Designing a nanobody against RsmG

The target is the 16S rRNA (guanine(527)-N(7))-methyltransferase RsmG from Candidatus Pelagibacteraceae.

Target sequence, possibly a single domain: MQKEEVLQILKKKIGFSYNSVDKLEIYHDFLIKSNKKYNLISKNTEKNIWHRHILDSAQLLLFINLKSKTVIVDLGTGAGFPGLVLAIYGDSIPFHVKLYEKSPVKRAFLREIIKKLTLKKC

Starting nanobody, numbered sequentially along the chain: QVQLVESGGGLVQAGGSLRLSCAASGFTPGYYIMYWYRQAPGKEREWVAAIENGNGDTEYADSVKGRFTISRDNAKNTVYLQMNSLKPEDTAVYYCYVNRGGQYWGQGTQVTVSA

The predicted pose of the binder on its target:
Amino acid sequence: MQKEEVLQILKKKIGFSYNSVDKLEIYHDFLIKSNKKYNLISKNTEKNIWHRHILDSAQLLLFINLKSKTVIVDLGTGAGFPGLVLAIYGDSIPFHVKLYEKSPVKRAFLREIIKKLTLKKC
Amino acid sequence: QVQLVESGGGLVQAGGSLRLSCAASGFTPGYYIMYWYRQAPGKEREWVAAIENGNGDTEYADSVKGRFTISRDNAKNTVYLQMNSLKPEDTAVYYCYVNRGGQYWGQGTQVTVSA
């Protein structure tokens, strides 16, 4: 599935704004750059991050009733999937995402991207 | 490389109109979204409007809905922001933006709306 098809699904069916799409693009680009150093995702899926990681994570939103005070816990989030994708969607909605990751390297990546995107509810 | 050049800013009375232009160059063919942002003195940069390359779908910030129209001319590779019914609170530097293999900003064009 090509990036354009993924973005159409994210906007039309799931409800991402263009602002949230821009944050997803920043996240995507930073993940590719960081993956050269840290092996955050497999090389097989690196060629199709939009479909295999971003869209797969975002599809959870079709099955979750997100309200104010909702807290989502992402155990072993790795490179931030699904938790960061959900947090980017919810940046304009008052719910909270907690990310847990044992690896110090992956935690450093997660802290950096949260800062870059100015994600307040992580 | 990608270059974005804004023009069309100026001084206008409240209730007036301006059309901003963003001339884009250095793009590879394909899918992208062009954005307008603005930044008033002492405030954070805020999103104003977006237009999708290809299907032409648009989205607007609530503060400008019904007053501003984003459009593009594919032949000129130029994006426009038509601003009608301008208010003093629309006073800002307006920036064209694209994220395509990196974040690219224009230099900005000043819009000043007097009471």

All structures and outcomes here are predicted by computation, and none has been measured.

Problem: Is binding impaired by Y31F in the nanobody's CDR1?

Solution: Not at all; it is predicted to be enhanced. Either ring rests against the target's E4 and L7, so the contacts do not explain the gain. Perhaps a less polar ring suits the surface beside that leucine. We keep Y31F.

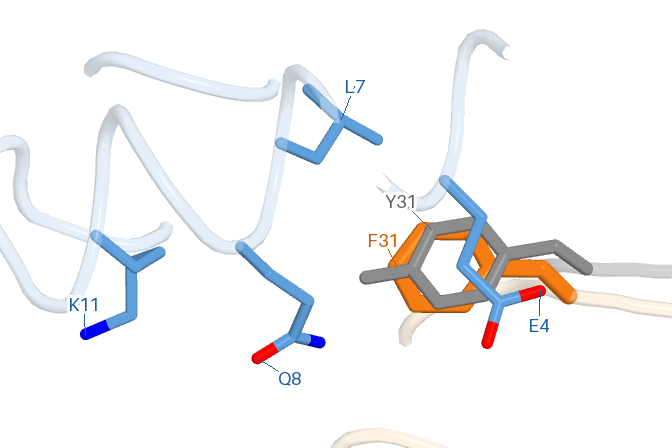
Y31F beside target E4, L7, Q8 and K11, with the old side chain gray, the new one orange and the target's residues blue. Throughout, dashed lines are the polar contacts of just the one model drawn; the description keeps to bonds found in a majority of the models.

Problem: Assuming a variant adding P29D in CDR1 and Y97K in CDR3 were built, would it beat the best design so far?

Solution: Most likely, yes. Binder position 29 makes no lasting contact before or after. At 97, a hydrogen bond to target D22 becomes a salt bridge. Binder Y37 gains a hydrogen bond to that same aspartate, while binder Y35 trades its bond to the target's Y18 backbone for bonds to the D22 backbone and E25. Charge pairing is a plausible cause, but the mutations arrive together, and both go forward.

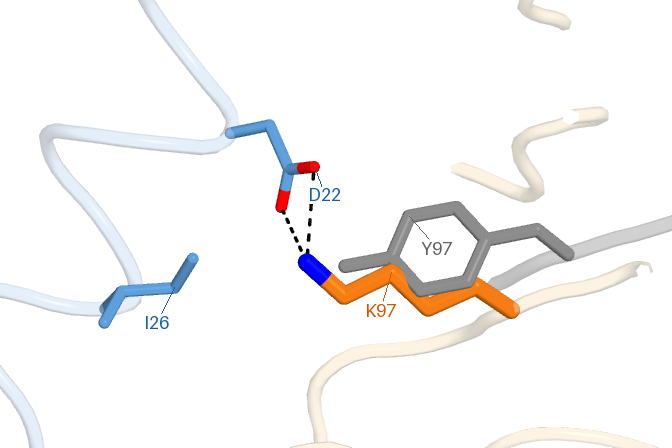
Y97K beside target D22 and I26.

Problem: Would N99I in CDR3 leave the nanobody binding any differently?

Solution: Yes, far more weakly, by prediction. The asparagine hydrogen-bonds to target D22 and E25, which an isoleucine side chain cannot do. The variant cannot be placed reliably on the target, so this explanation is an inference. N99 stays.

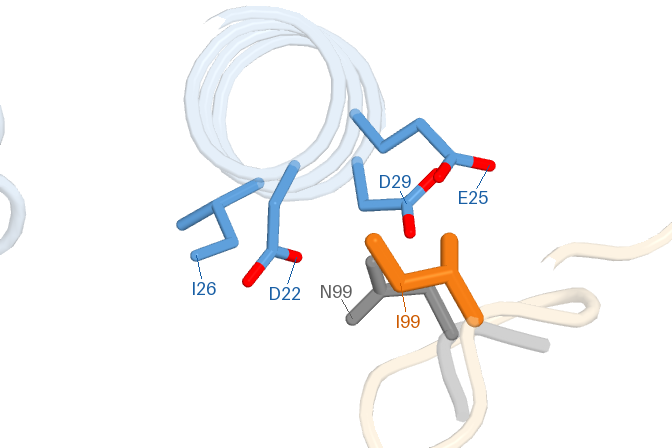
N99I laid onto the earlier design's pose, near target D22, E25, I26 and D29.

Problem: Classify the effect of I33L in CDR1 on affinity: enhancing, neutral or detrimental?

Solution: Detrimental, as modelled. Isoleucine lies against target Y18, and leucine keeps that contact while also reaching V21. Touching more of the target need not mean fitting it better, and we retain I33.

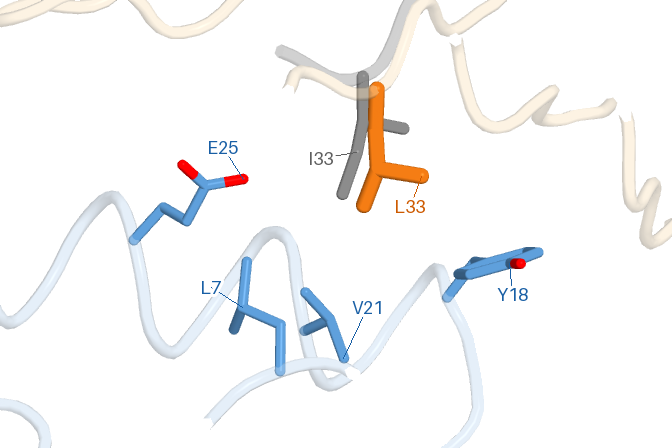
I33L among target L7, Y18, V21 and E25.

Problem: Tell me whether T58I in CDR2 affects binding.

Solution: It seems to: predicted binding improves. Both side chains only graze target Y18, so local contacts offer little explanation. Elsewhere, the backbone of binder G101 gains a hydrogen bond to target D29, suggesting an indirect effect. T58I joins Y31F, P29D and Y97K in the best design so far.

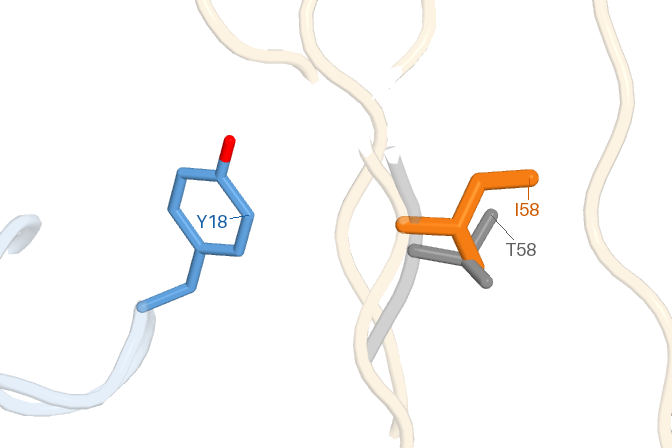
T58I near target Y18.

Problem: Is binding impaired by N99T?

Solution: Yes, severely, in the prediction. Threonine still touches target E25 but lacks asparagine's hydrogen bonds to D22 and E25. The bonds from binder Y35 to target E25 and binder G101 to target D29 also disappear. Polarity alone is apparently insufficient, so we keep asparagine.

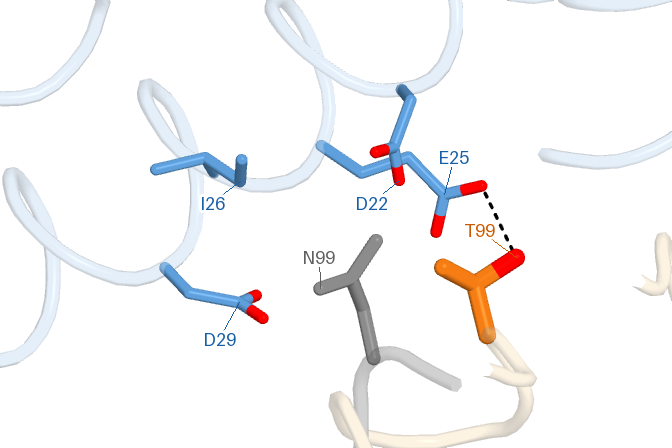
N99T beside target D22, E25, I26 and D29.

Problem: If a design combining I33L with E52Y in CDR2 were built, would it beat the best design so far?

Solution: Probably not; it is expected to fall far short. Binder E52 sits near the like-charged target E4, yet it hydrogen-bonds to target Q8 and Y18. Tyrosine removes the charge but may be too bulky to preserve those bonds. No trustworthy pose emerges, and I33L already hurts alone, so we cannot apportion the blame. Neither is kept.

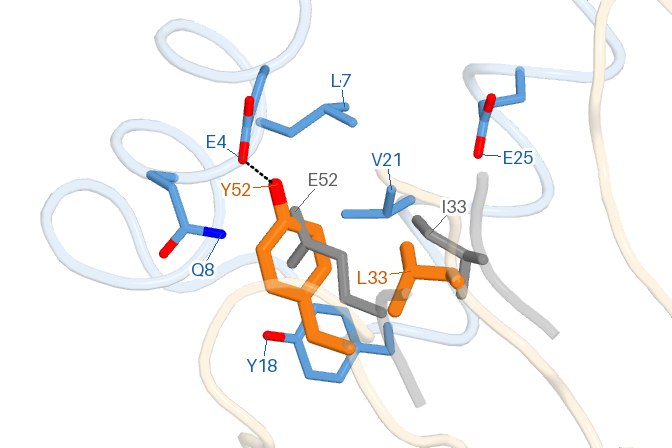
E52Y and I33L with target E4, L7, Q8, Y18, V21 and E25.

Problem: Would Y35H in CDR1 make the nanobody bind any differently?

Solution: Yes, more weakly, as computed. Histidine still sits against target Y18 and D22 and hydrogen-bonds to D22, but tyrosine's bonds to the D22 backbone and E25 are gone. The smaller ring probably cannot span the same distance. Binder E44 gains a salt bridge to target K120, which does not rescue the design. Y35 stays.

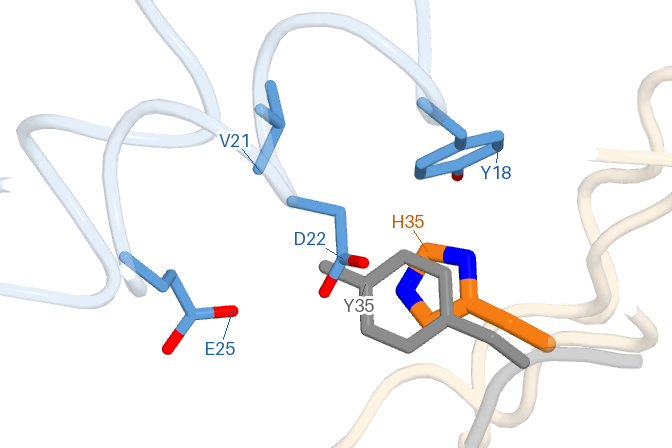
Y35H beside target Y18, V21, D22 and E25.

Problem: How would you classify F31M: enhancing, neutral or detrimental?

Solution: Detrimental to predicted affinity. Phenylalanine covers target K3, E4 and L7; methionine loses K3, although its backbone hydrogen-bonds to E4. Binder Y35 and N99 also lose their bonds to target E25. A rigid ring may seat the loop better than a flexible chain, and F31 remains.

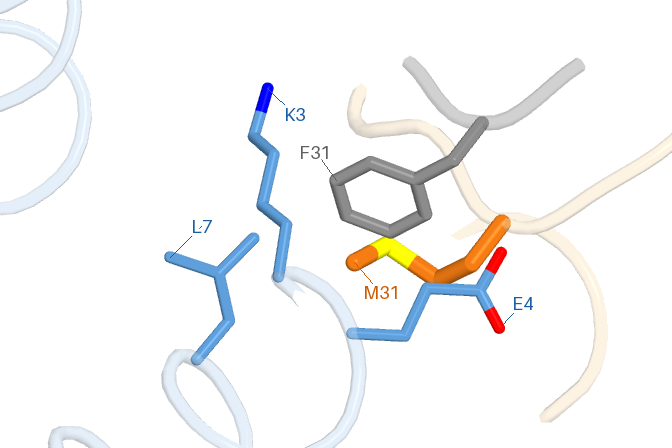
F31M beside target K3, E4 and L7.

Problem: Tell me whether Y35R changes how the nanobody binds.

Solution: It seems to: modelled binding weakens sharply. Arginine forms salt bridges with target D22 and E25 and bonds to the Y18 backbone, but gives up tyrosine's packing against Y18. Binder G101 also loses its bond to target D29. Aromatic fit seems to matter more here than complementary charge, so we discard the mutation.

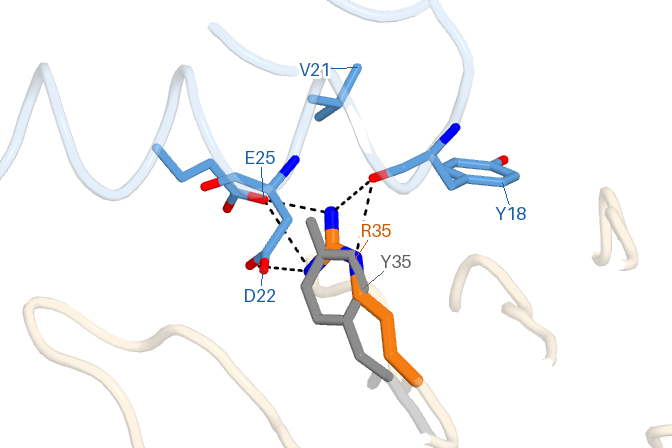
Y35R beside target Y18, V21, D22 and E25.

Problem: Is binding impaired by F31Y and K97Y together?

Solution: Yes, greatly, according to the prediction. Restoring these starting residues removes position 31's contact with target K3 and turns position 97's salt bridge to target D22 back into a hydrogen bond. Binder N99 also loses its bonds to target D22 and E25. This agrees with the earlier gains without separating the two reversions, and we adopt neither.

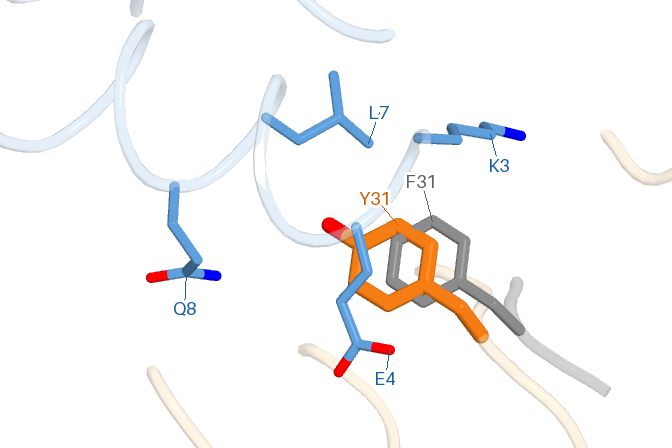
F31Y beside target K3, E4, L7 and Q8.

Problem: Assuming the N99S variant were built, would it outdo the best design so far?

Solution: Probably not; its computed binding is much weaker. Serine keeps the hydrogen bond to target D22 but loses touch with E25, plausibly because it is shorter. A new bond from binder Q103 to target D29 does not compensate. Asparagine stays.

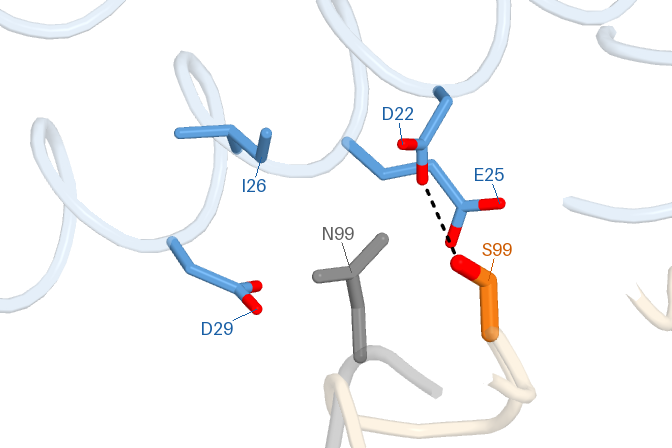
N99S beside target D22, E25, I26 and D29.

Problem: Would I33V leave binding any different?

Solution: Yes, it is predicted to be far weaker. Valine still meets target Y18, but binder F31 loses target K3, and binder Y35 loses its bonds to the target's D22 backbone and E25. Since leucine also falls short, both the size and the branching of isoleucine may help position its neighbours. We keep I33.

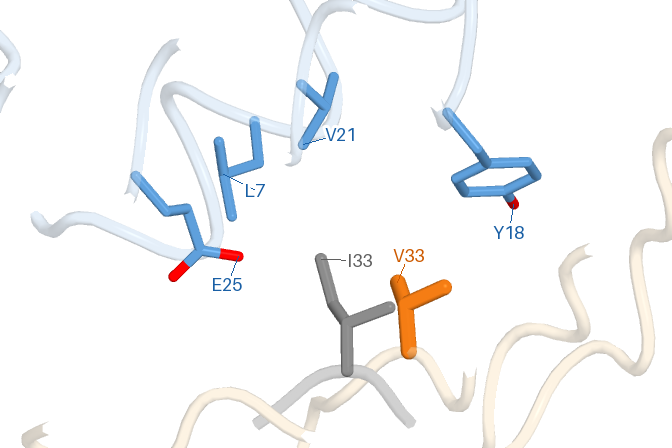
I33V among target L7, Y18, V21 and E25.

Problem: Classify D57E in CDR2 combined with N99L: enhancing, neutral or detrimental?

Solution: Strongly detrimental, as modelled. At binder position 57, glutamate keeps the salt bridge to target K12, adding one to K11 and a hydrogen bond to Y18. At 99, leucine touches target E25 without asparagine's hydrogen bonds, and the whole nanobody shifts. The other substitutions at 99 cast suspicion on N99L, but the effect of D57E alone is unknown. Both are dropped.

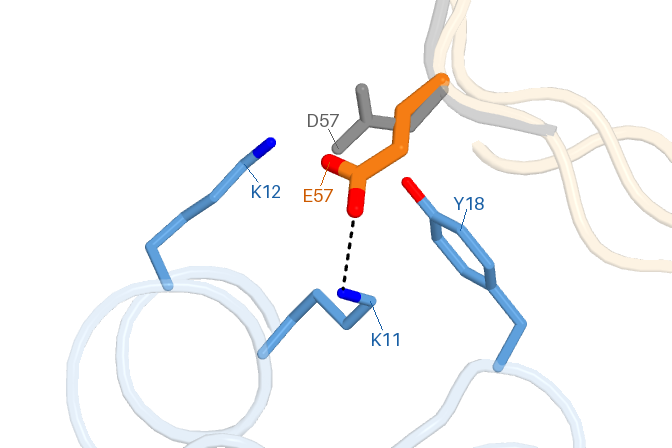
D57E near target K11, K12 and Y18, with the old binder laid onto the new pose.

Problem: Tell me whether K97I affects binding.

Solution: It seems to: expected binding falls steeply. Lysine lies against target D22 and pairs with its charge, whereas isoleucine makes no consistent contact. Binder Q103 picks up a hydrogen bond to that aspartate, apparently a poor substitute. This single mutation supports a role for the salt bridge, and K97 stays.

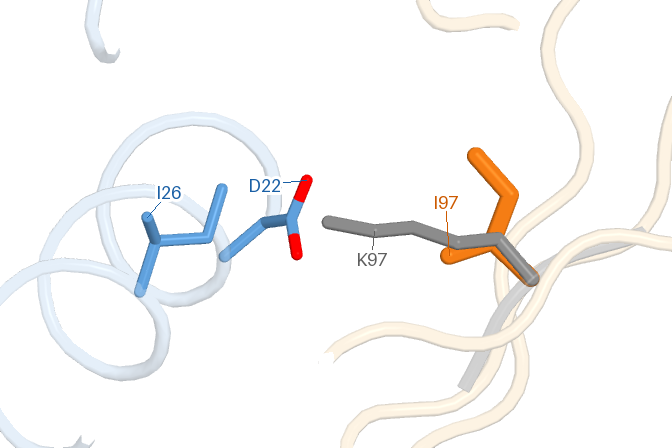
K97I beside target D22 and I26.

Problem: Is binding impaired by Q103L in CDR3?

Solution: Yes, the predicted loss is large. Both side chains rest on target I26, which might seem to invite leucine. However, binder N99 switches its hydrogen bond from target D22 to D29, binder G101 loses its bond to target D29, and binder F31 leaves target K3. Glutamine may help hold CDR3 in position, and we retain it.

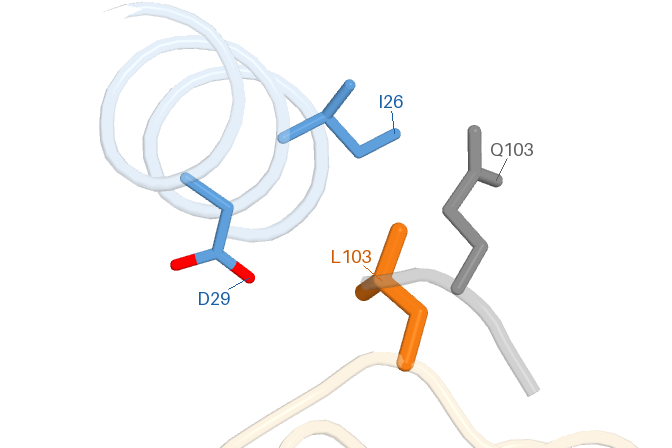
Q103L beside target I26 and D29.

The best design overall carries P29D, Y31F, T58I and Y97K. It is predicted to bind far better than the starting nanobody, with moderate confidence in the modelled interface.

Final sequence: QVQLVESGGGLVQAGGSLRLSCAASGFTDGFYIMYWYRQAPGKEREWVAAIENGNGDIEYADSVKGRFTISRDNAKNTVYLQMNSLKPEDTAVYYCKVNRGGQYWGQGTQVTVSA

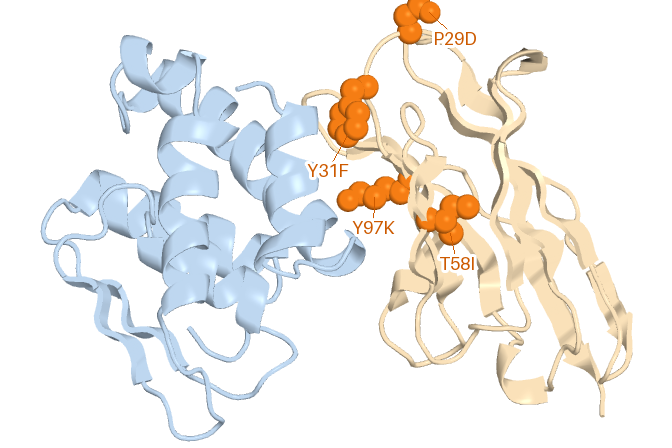
The final complex, with the target pale blue, the binder pale orange and the side chains that differ from the start as orange spheres.

What does this target want from a binder? Facing its acidic D22 and E25, the predictions favor a positive lysine at binder position 97, an asparagine amide at 99 and a tyrosine at 35 that both hydrogen-bonds and packs. Against target Y18 they favor isoleucine at 33, and against target K3, E4 and L7, a nonpolar ring at 31. Isoleucine at 58 and glutamine at 103 seem to help indirectly. Binder W47, A50, E52, D57 and E59 also surround target Y18, with the last two pairing with target K12 and K11 respectively, although none is varied alone.

The predictions disfavor hydrophobic replacements at binder positions 97, 99 and 103, small hydroxyl side chains at 99, methionine at 31, histidine or arginine at 35, and even conservative swaps at 33. An added contact or salt bridge is no sure gain when it disturbs the packing and hydrogen bonds already in place.